# Antibody interface swaps against a Corynebacterium phosphopantetheine-binding protein

The target is a phosphopantetheine-binding protein from Corynebacterium.

Target sequence: MTAQRDRVAEFVCEILYIDDEDLIDGDDTDLREFGLDSVRFMMLLDALELTGEEGVVQRIFAVPTIRTLVEETCRR

Starting Fv, with heavy (HC) and light (LC) chains each numbered sequentially: VH: EVQLQQSGAELVKPGASVKLSCKASGYTFTSFAIHWVKQRPGRGLEWIGRIRPYTGITKYNLKFKSKATLTVDKPSSTAYMQLSSLTSEDSAVYYCARKGRGPNYTLGYWGQGTTLTVSS VL: QAVVTQESALTTSPGETVTLTCRSSTGAVTTLNFANWVQEKPRHLFTGLIGGTSKRDPGVPARFSGSLIGNKAALTITGAQTEDEAIYFCALVINFVEVFGGGTKLTVL

Structure prediction before any mutation:
């Protein structure tokens, strides 16, 4: 879980071009505040191998946070 | 004030290794990645890689993957870059740098640079 | 390996508008490349200017602006000043790696 959280956080920071300081609410930080558009969102899902799951996209889009991304990677 | 204080100039022989340091102050060290950049005269800048001090996770330019090793010491707020199997091509000024606070800022804080000379 | 290409040198005069460009060997530059610009003055003095294609870092004069023009990133100095004489580097994120250009030496006079 910690290693998976760190992997997810790394992709998030790379794709949004941000640092840990920008995550003001930690894993619950709303990633939409960093220009998470549909292209970047799909890049993130692809990097985490989440694009093939029914309902996953909708669940993450509703609460777009590191916590949600980690939870979805752990469901499979 | 944010400062990145780098170690002094190094004169080393080919084949040796060297470890360069970058001591951060004026901010929470674990909150920002430390980037390393190489500058040779007339050759511009080359990004070597970065390390995120909180996790220790690194990313390297593939060109430098077997040359450079990035580490941190959190208690001393110091980032390190070890360069191995030195050749004359490694003679350069090396910088550590960090981005400005906030999304989409560029590398706004730079160390003063460390000159490395590899000479037989 | 991706190559980022800049003009090697440009000359302008005080008060003129000059545009520096930044091209990628891998294709058109888009906002996903997070184009950024840094200025180097003598004695290795580096100052960040523009990040995320067009965002001025704090304290950077308004005469500096960043944009995408055609397939390139661009740094425009509107009303160049003599203190703008410097080397300007761009960097692009390509496949999660920062790639710097060779730098443009800007002469103002």
């Amino acid at each position: 879980m910690t290693a998976q959280r760190d992997r997810v956080a790394e992709f998030v920071c790379e794709i949004l071009y941000i640092d840990d300081e920008d995550l003001i609410d930690g894993d619950d930080t709303d990633l939409r505040e960093f220009g998470l558009d549909s292209v970047r969102f799909m890049m993130l899902l692809d990097a985490l191998e989440l694009t093939g799951e029914e309902g996953v996209v909708q669940r993450i889009f509703a609460v777009p946070t590191i916590r949600t991304l980690v939870e979805e990677t752990c469901r499979r | 004030e944010v400062q990145l204080q780098q170690s002094g100039a190094e004169l080393v022989k080919p084949g040796a290794s060297v470890k360069l340091s970058c001591k951060a102050s004026g901010y929470t060290f674990t909150s920002f990645a430390i980037h390393w950049v190489k500058q040779r005269p007339g050759r511009g800048l080359e990004w070597i890689g970065r390390i995120r001090p909180y996790t220790g996770i690194t990313k390297y330019n593939l060109k430098f993957k077997s040359k450079a090793t990035l580490t941190v010491d959190k208690p001393s707020s110091t980032a390190y870059m070890q360069l191995s199997s030195l050749t004359s091509e490694d003679s350069a000024v090396y910088y550590c740098a960090r981005k400005g606070r906030g999304p989409n800022y560029t590398l706004g804080y730079w160390g003063q640079g460390t000159t490395l000379t590899v000479s037989s | 390996q991706a190559v980022v290409t800049q003009e090697s040198a440009l000359t302008t005069s005080p008060g003129e508008t000059v545009t520096l460009t930044c091209r990628s060997s891998t294709g058109a530059v888009t906002t996903l490349n997070f184009a950024n610009w840094v200025q180097e003055k003598p004695r290795h003095l580096f100052t960040g200017l523009i990040g995320g294609t067009s965002k001025r870092d704090p304290g950077v004069p308004a005469r500096f602006s960043g944009s995408l023009i055609g397939n390139k990133a661009a740094l425009t100095i509107t009303g160049a000043q003599t203190e703008d004489e410097a080397i300007y580097f761009c960097a692009l994120v390509i496949n999660f790696v920062e790639v710097f250009g060779g730098g443009t030496k800007l002469t103002v006079l």

All structures and outcomes here come from computation, and none from experiment.

## Step 1. HC P103K

HC P103K makes binding less likely, by the model, so the starting design remains the running best. HC Pro103, in CDR-H3, rests against target Phe34, whereas the lysine variant has no reliable pose. A flexible, charged side chain probably suits this aromatic surface less well.

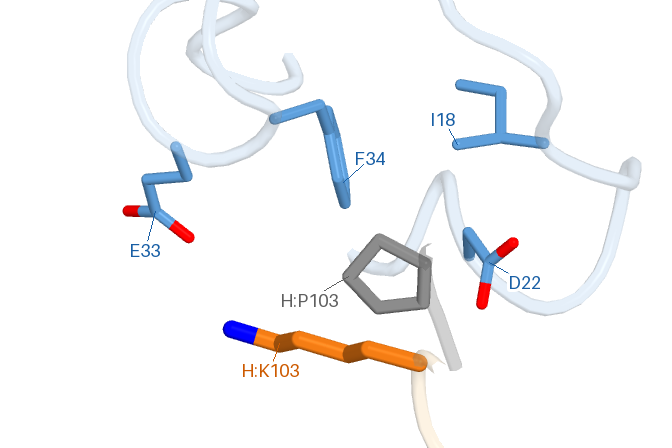
HC P103K is overlaid on the earlier pose near target Ile18 and Phe34, with the old side chain gray, the new one orange and target residues blue. These views use one predicted model apiece and draw its polar contacts as dashes; a bond that most other predictions lack is treated as absent in the text.

## Step 2. HC R52S, HC R101D and LC V93A

With HC R52S, HC R101D and LC V93A, predicted binding is far less likely, and the swaps are dropped. Beforehand, HC Arg52 forms salt bridges with target Glu10 and Asp19, HC Arg101 pairs with target Glu21, and LC Val93 contacts target Tyr17. The variant cannot be placed confidently. Losing positive charge opposite an acidic surface is a plausible cause, though no swap is isolated.

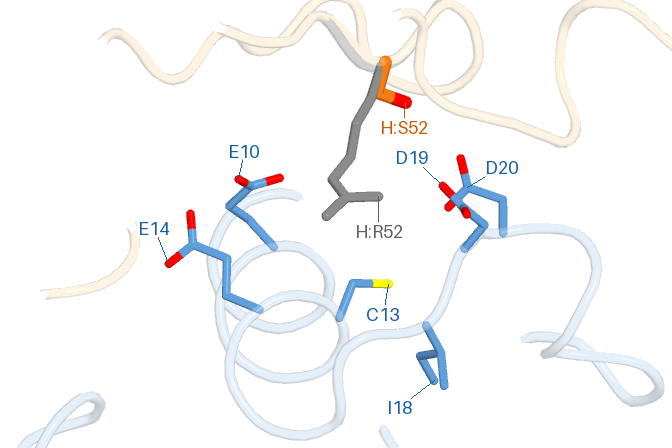
HC R52S is overlaid on the earlier pose near target Glu10, Cys13 and Asp19.

## Step 3. HC S31N

The model finds HC S31N more likely to bind, making it the running best. Like serine, this CDR-H1 asparagine makes backbone hydrogen bonds with target Asp20 and Glu21, while also packing against and hydrogen bonding to Glu21. These unchanged contacts do not explain the gain, although a hydrogen bond appears elsewhere, between LC Asn36 and target Tyr17.

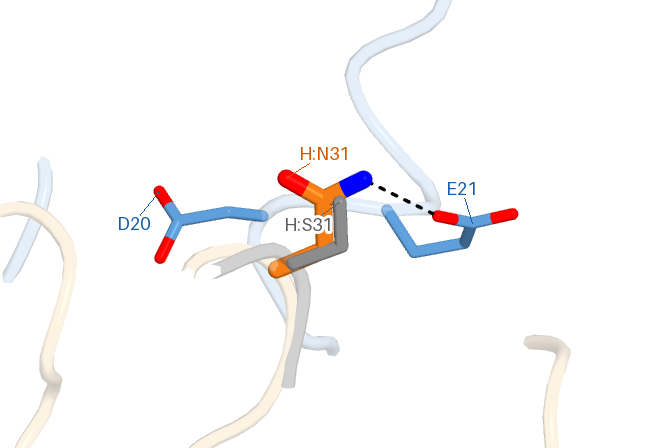
HC S31N is shown with target Asp20 and Glu21.

## Step 4. HC R52I, LC V93I and LC F96L

Together, HC R52I, LC V93I and LC F96L leave the design far less likely to bind in the model, and none is kept. Isoleucine cannot reproduce the salt bridges that HC Arg52 now makes with target Glu10 and Asp20. The LC swaps reshape side chains lying against target Tyr17, Glu14 and Ile15. No dependable pose emerges, and charge and shape effects cannot be separated.

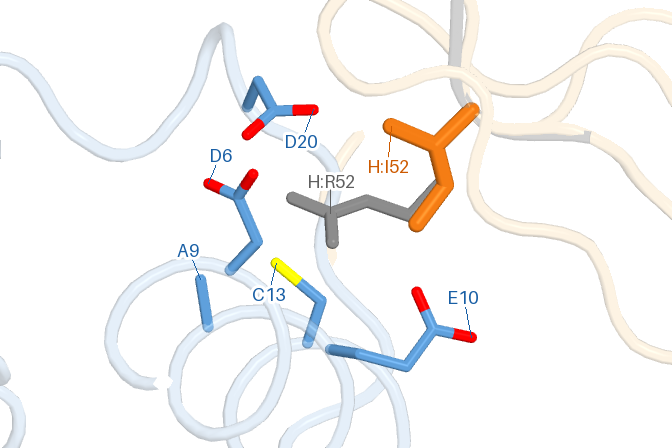
HC R52I is overlaid on the earlier pose near target Glu10 and Asp20.

## Step 5. HC P103L

HC P103L lowers the predicted likelihood of binding and is set aside. Proline's contact with target Phe34 again gives way to an uncertain pose. Since both nonpolar leucine and charged lysine lose ground, proline's ring shape or its restraint on the loop may matter more than hydrophobicity.

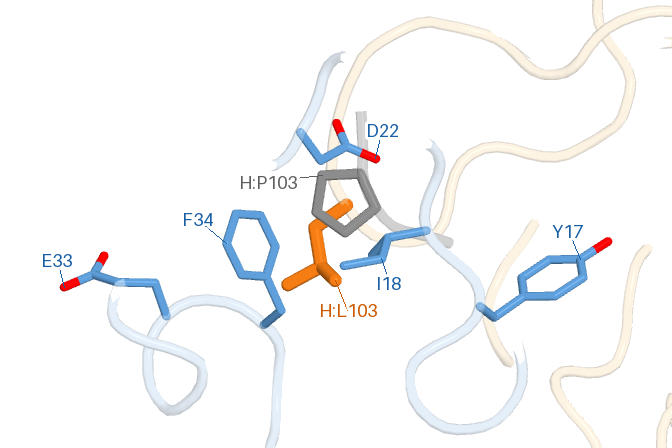
HC P103L is shown with target Tyr17, Ile18 and Phe34.

## Step 6. HC I57K

The HC I57K variant is far less likely to bind, by the model, and is discarded. HC Ile57, in CDR-H2, lies against Asp6 and Glu10 on a target helix. Lysine offers these acids a complementary charge, yet yields no trustworthy pose, suggesting that the site depends on compact packing.

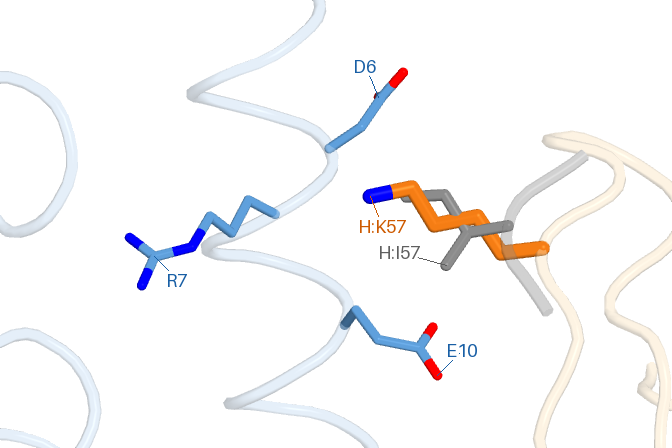
HC I57K is shown with target Asp6, Arg7 and Glu10.

## Step 7. HC T55N

Predicted binding becomes far less likely with HC T55N, so the running best stands. HC Thr55 sits against target Asp6, while the variant's placement is unresolved. Threonine's branched shape may support the fit or the CDR-H2 loop, but the contact alone does not explain so large a loss.

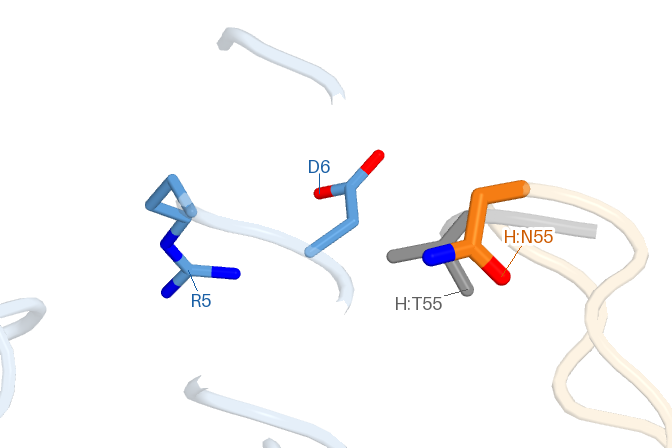
HC T55N is shown with target Arg5 and Asp6.

## Step 8. HC I57K, HC Y105R and LC F96Y

The model rates the combination of HC I57K, HC Y105R and LC F96Y far less likely to bind, and it is dropped. In the running best, HC Ile57 meets target Asp6 and Glu10, HC Tyr105 grazes target Tyr17, and LC Phe96 covers target Glu14 and Ile15. The new contacts are uncertain. HC I57K causes a large loss alone, so little can be inferred about its companions.

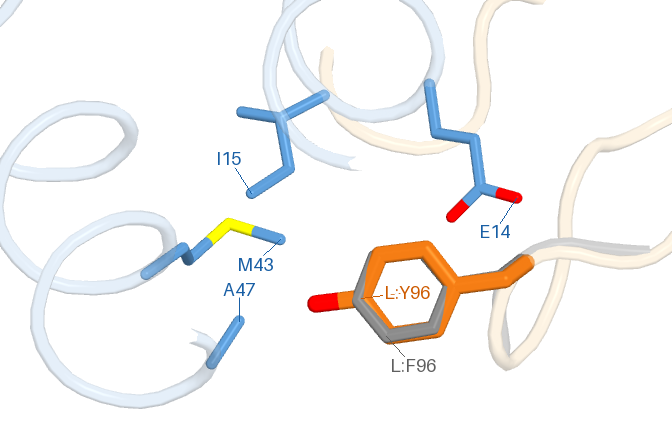
LC F96Y is overlaid on the earlier pose near target Glu14, Ile15 and Met43.

## Step 9. HC Y54R

HC Y54R makes the design far more likely to bind, by the model, and joins HC S31N in the running best. The CDR-H2 tyrosine only brushes target Arg5 and Asp20, whereas arginine packs against Asp20 and forms a salt bridge with it. Turning a marginal contact into a charge pair probably drives the gain. HC Arg52 also gains a hydrogen bond to the backbone of target Ile18, and HC Pro103 now packs against that residue. The bond from LC Asn36 to target Tyr17 disappears.

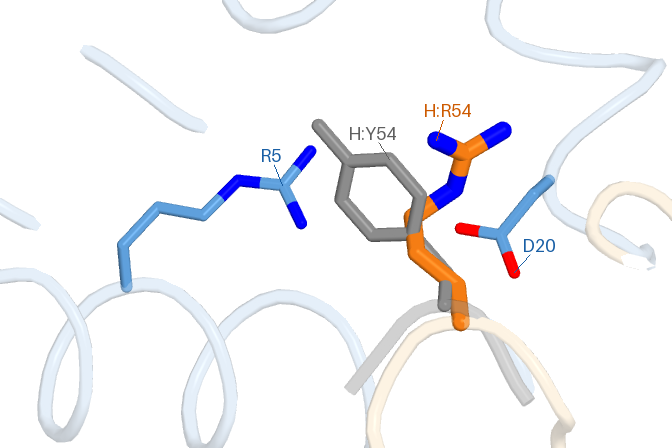
HC Y54R is shown with target Arg5 and Asp20.

## Step 10. HC N31H

With HC N31H, the modelled design is about as likely to bind as before, and asparagine stays. Histidine keeps the same contacts with target Asp20 and Glu21, and reliance on backbone bonds may explain this tolerance. A new salt bridge between HC Arg54 and target Asp6 brings no evident benefit.

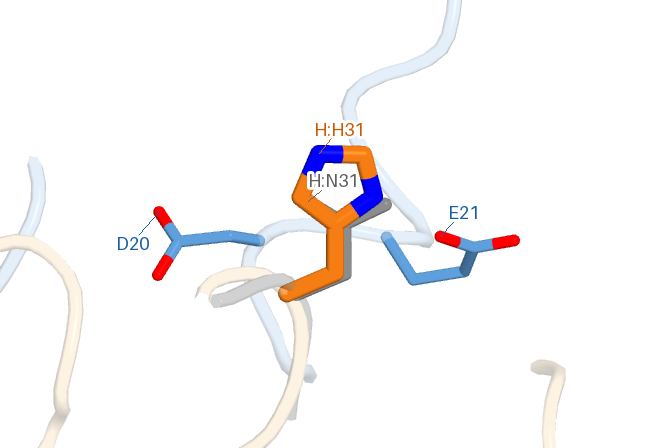
HC N31H is shown with target Asp20 and Glu21.

## Step 11. HC I57P

HC I57P sharply reduces the predicted likelihood of binding and is not retained. Proline still contacts target Glu10 but loses Asp6. HC Arg52 gives up target Glu10 for a salt bridge with Glu14, and HC Arg54 stops packing against target Asp20. Proline may distort CDR-H2, and alongside the lysine result, this suggests that isoleucine's particular fit matters.

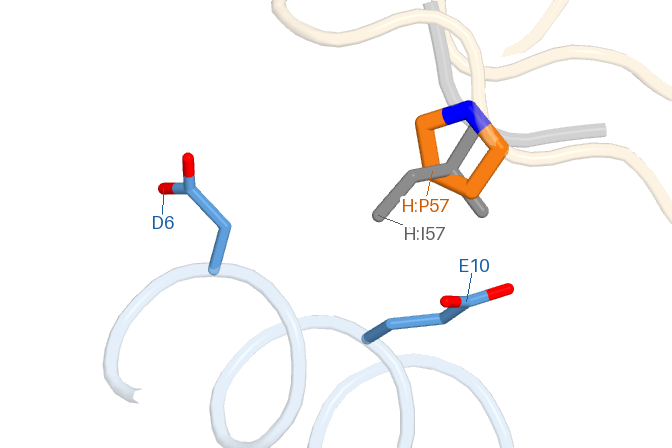
HC I57P is shown with target Asp6 and Glu10.

## Step 12. LC F96H

By the model, LC F96H is far less likely to bind, so phenylalanine stays. In the running best, this CDR-L3 ring lies against target Glu14, Ile15 and Met43. Histidine keeps Glu14 and hydrogen bonds to it, but loses the nonpolar partners. HC contacts with target Ile18 and the Tyr17 backbone also lapse. The polar bond apparently cannot replace hydrophobic packing.

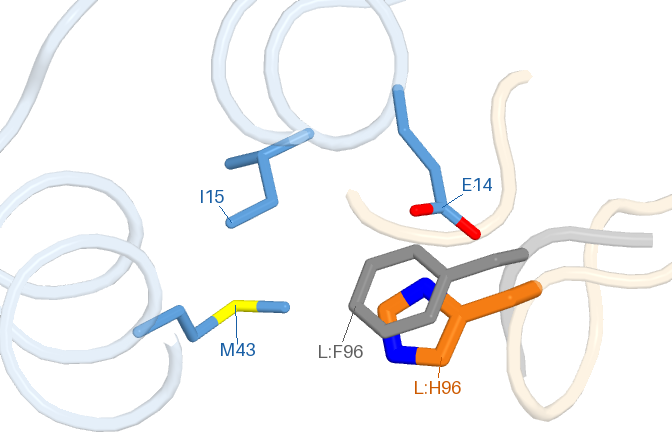
LC F96H is shown with target Glu14, Ile15 and Met43.

## Step 13. HC N31H, HC R101K and HC Y105S

Combining HC N31H, HC R101K and HC Y105S makes binding more likely in the model, and all three enter the running best. Their contacts are unchanged: HC His31 holds target Asp20 and Glu21, HC Lys101 rests on Glu21, and HC Ser105 skims target Tyr17. HC Arg54 gains a salt bridge with target Asp6 but approaches the like-charged Arg5, while HC Arg52 loses its bond to target Ile18.

These shifts do not clearly explain the gain. HC N31H is neutral alone, which points to the other swaps or to the combination.

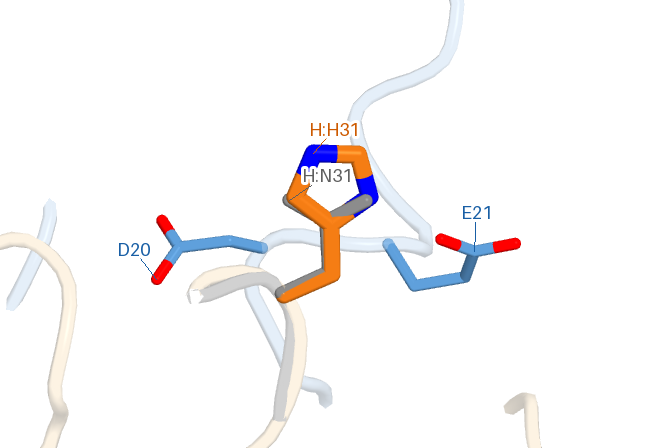
HC N31H is shown beside target Asp20 and Glu21.

## Step 14. HC K99R, HC G102R and LC F96Y

A design carrying HC K99R, HC G102R and LC F96Y is less likely to bind, by the model, and is set aside. HC Arg99 bonds to the target backbone at Ile18 instead of Tyr17 and adds a salt bridge with Asp19, while HC Asn104 gains hydrogen bonds to the target backbone. However, HC Arg102 lacks glycine's backbone bond to target Asp22, LC Tyr96 loses target Met43, and HC Pro103 shifts from target Ile18 to Asp22. The losses appear to outweigh the additions, though no single swap can be blamed.

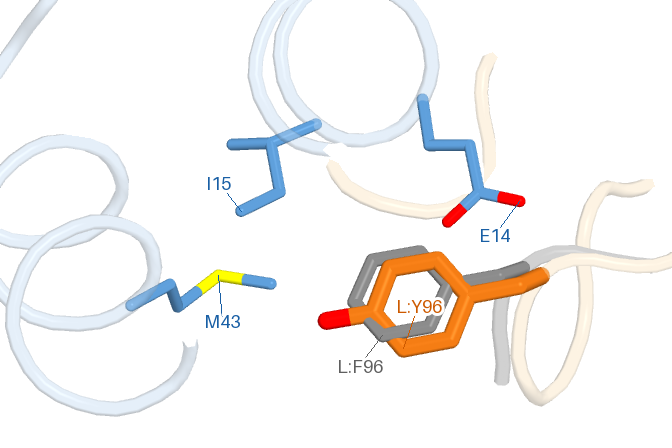
LC F96Y is shown with target Glu14, Ile15 and Met43.

## Step 15. HC R52D, HC T55N and LC T31D

HC R52D, HC T55N and LC T31D make predicted binding far less likely, leaving the running best unchanged. The antibody adopts a different pose. HC Asp52 pairs with target Arg40 in place of arginine's partners Glu10 and Asp19, HC Asn55 has no stable contact, and LC Asp31 bonds to target Gln58 instead of Arg40. Charge reversal plausibly disfavors the original site, although HC T55N alone already causes a large loss.

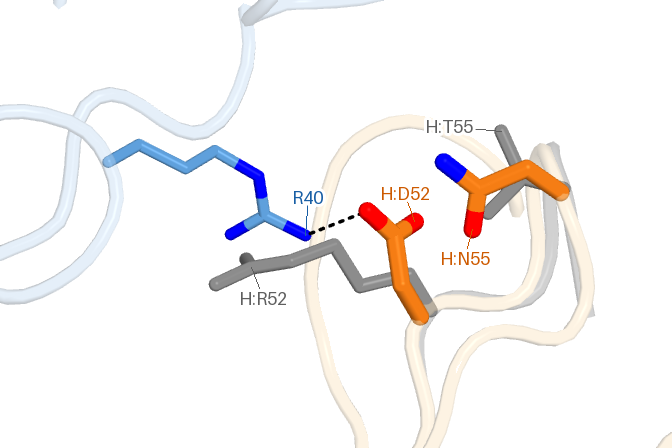
HC R52D and HC T55N are shown with target Arg40, with the old binder overlaid on the new pose.

## Final design

The overall best is the design from step 13, which differs from the start by HC S31H, Y54R, R101K and Y105S. By the model, it is far more likely to bind than the starting design, and its interface is confidently predicted.

Final sequences: VH: EVQLQQSGAELVKPGASVKLSCKASGYTFTHFAIHWVKQRPGRGLEWIGRIRPRTGITKYNLKFKSKATLTVDKPSSTAYMQLSSLTSEDSAVYYCARKGKGPNSTLGYWGQGTTLTVSS VL: QAVVTQESALTTSPGETVTLTCRSSTGAVTTLNFANWVQEKPRHLFTGLIGGTSKRDPGVPARFSGSLIGNKAALTITGAQTEDEAIYFCALVINFVEVFGGGTKLTVL

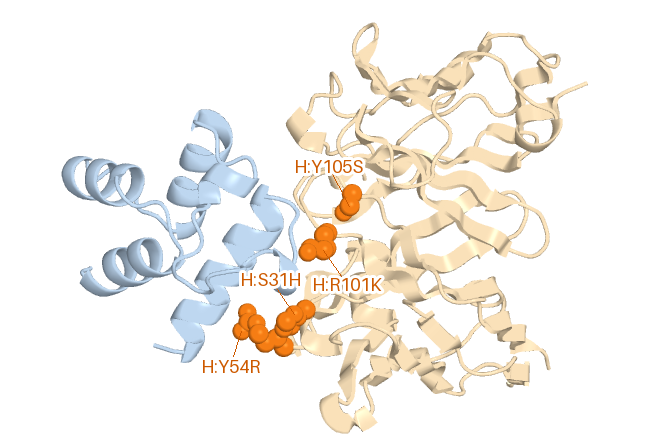
The final complex shows the target in pale blue and the binder in pale orange, with side chains that differ from the start as orange spheres.

## What the target wants from a binder

The predictions favor well-placed positive charge against the target's acidic face. HC Arg50, Arg52, Arg54 and Lys59 together pair with target Asp6, Glu10, Glu14, Asp19 and Asp20, and HC Arg54 gives the largest isolated gain. Beside these charges, the model prefers the branched HC Thr55 and Ile57.

Nonpolar packing comes from HC Pro103 on target Ile18 and Phe34, LC Phe96 on target Ile15 and Met43, and LC Leu32 on target Val39 and Met43. HC Lys99 and LC Phe34, Val93 and Glu98 surround target Tyr17. HC positions 31, 33 and 102 supply backbone hydrogen bonds, with asparagine and histidine serving about equally at position 31.

The predictions disfavor lysine or proline at HC 57, asparagine at HC 55, lysine or leucine at HC 103, histidine at LC 96, and every tested combination that removes HC Arg52. Added positive charge appears most useful where it reaches a target acid from a lightly engaged position and leaves existing packing intact.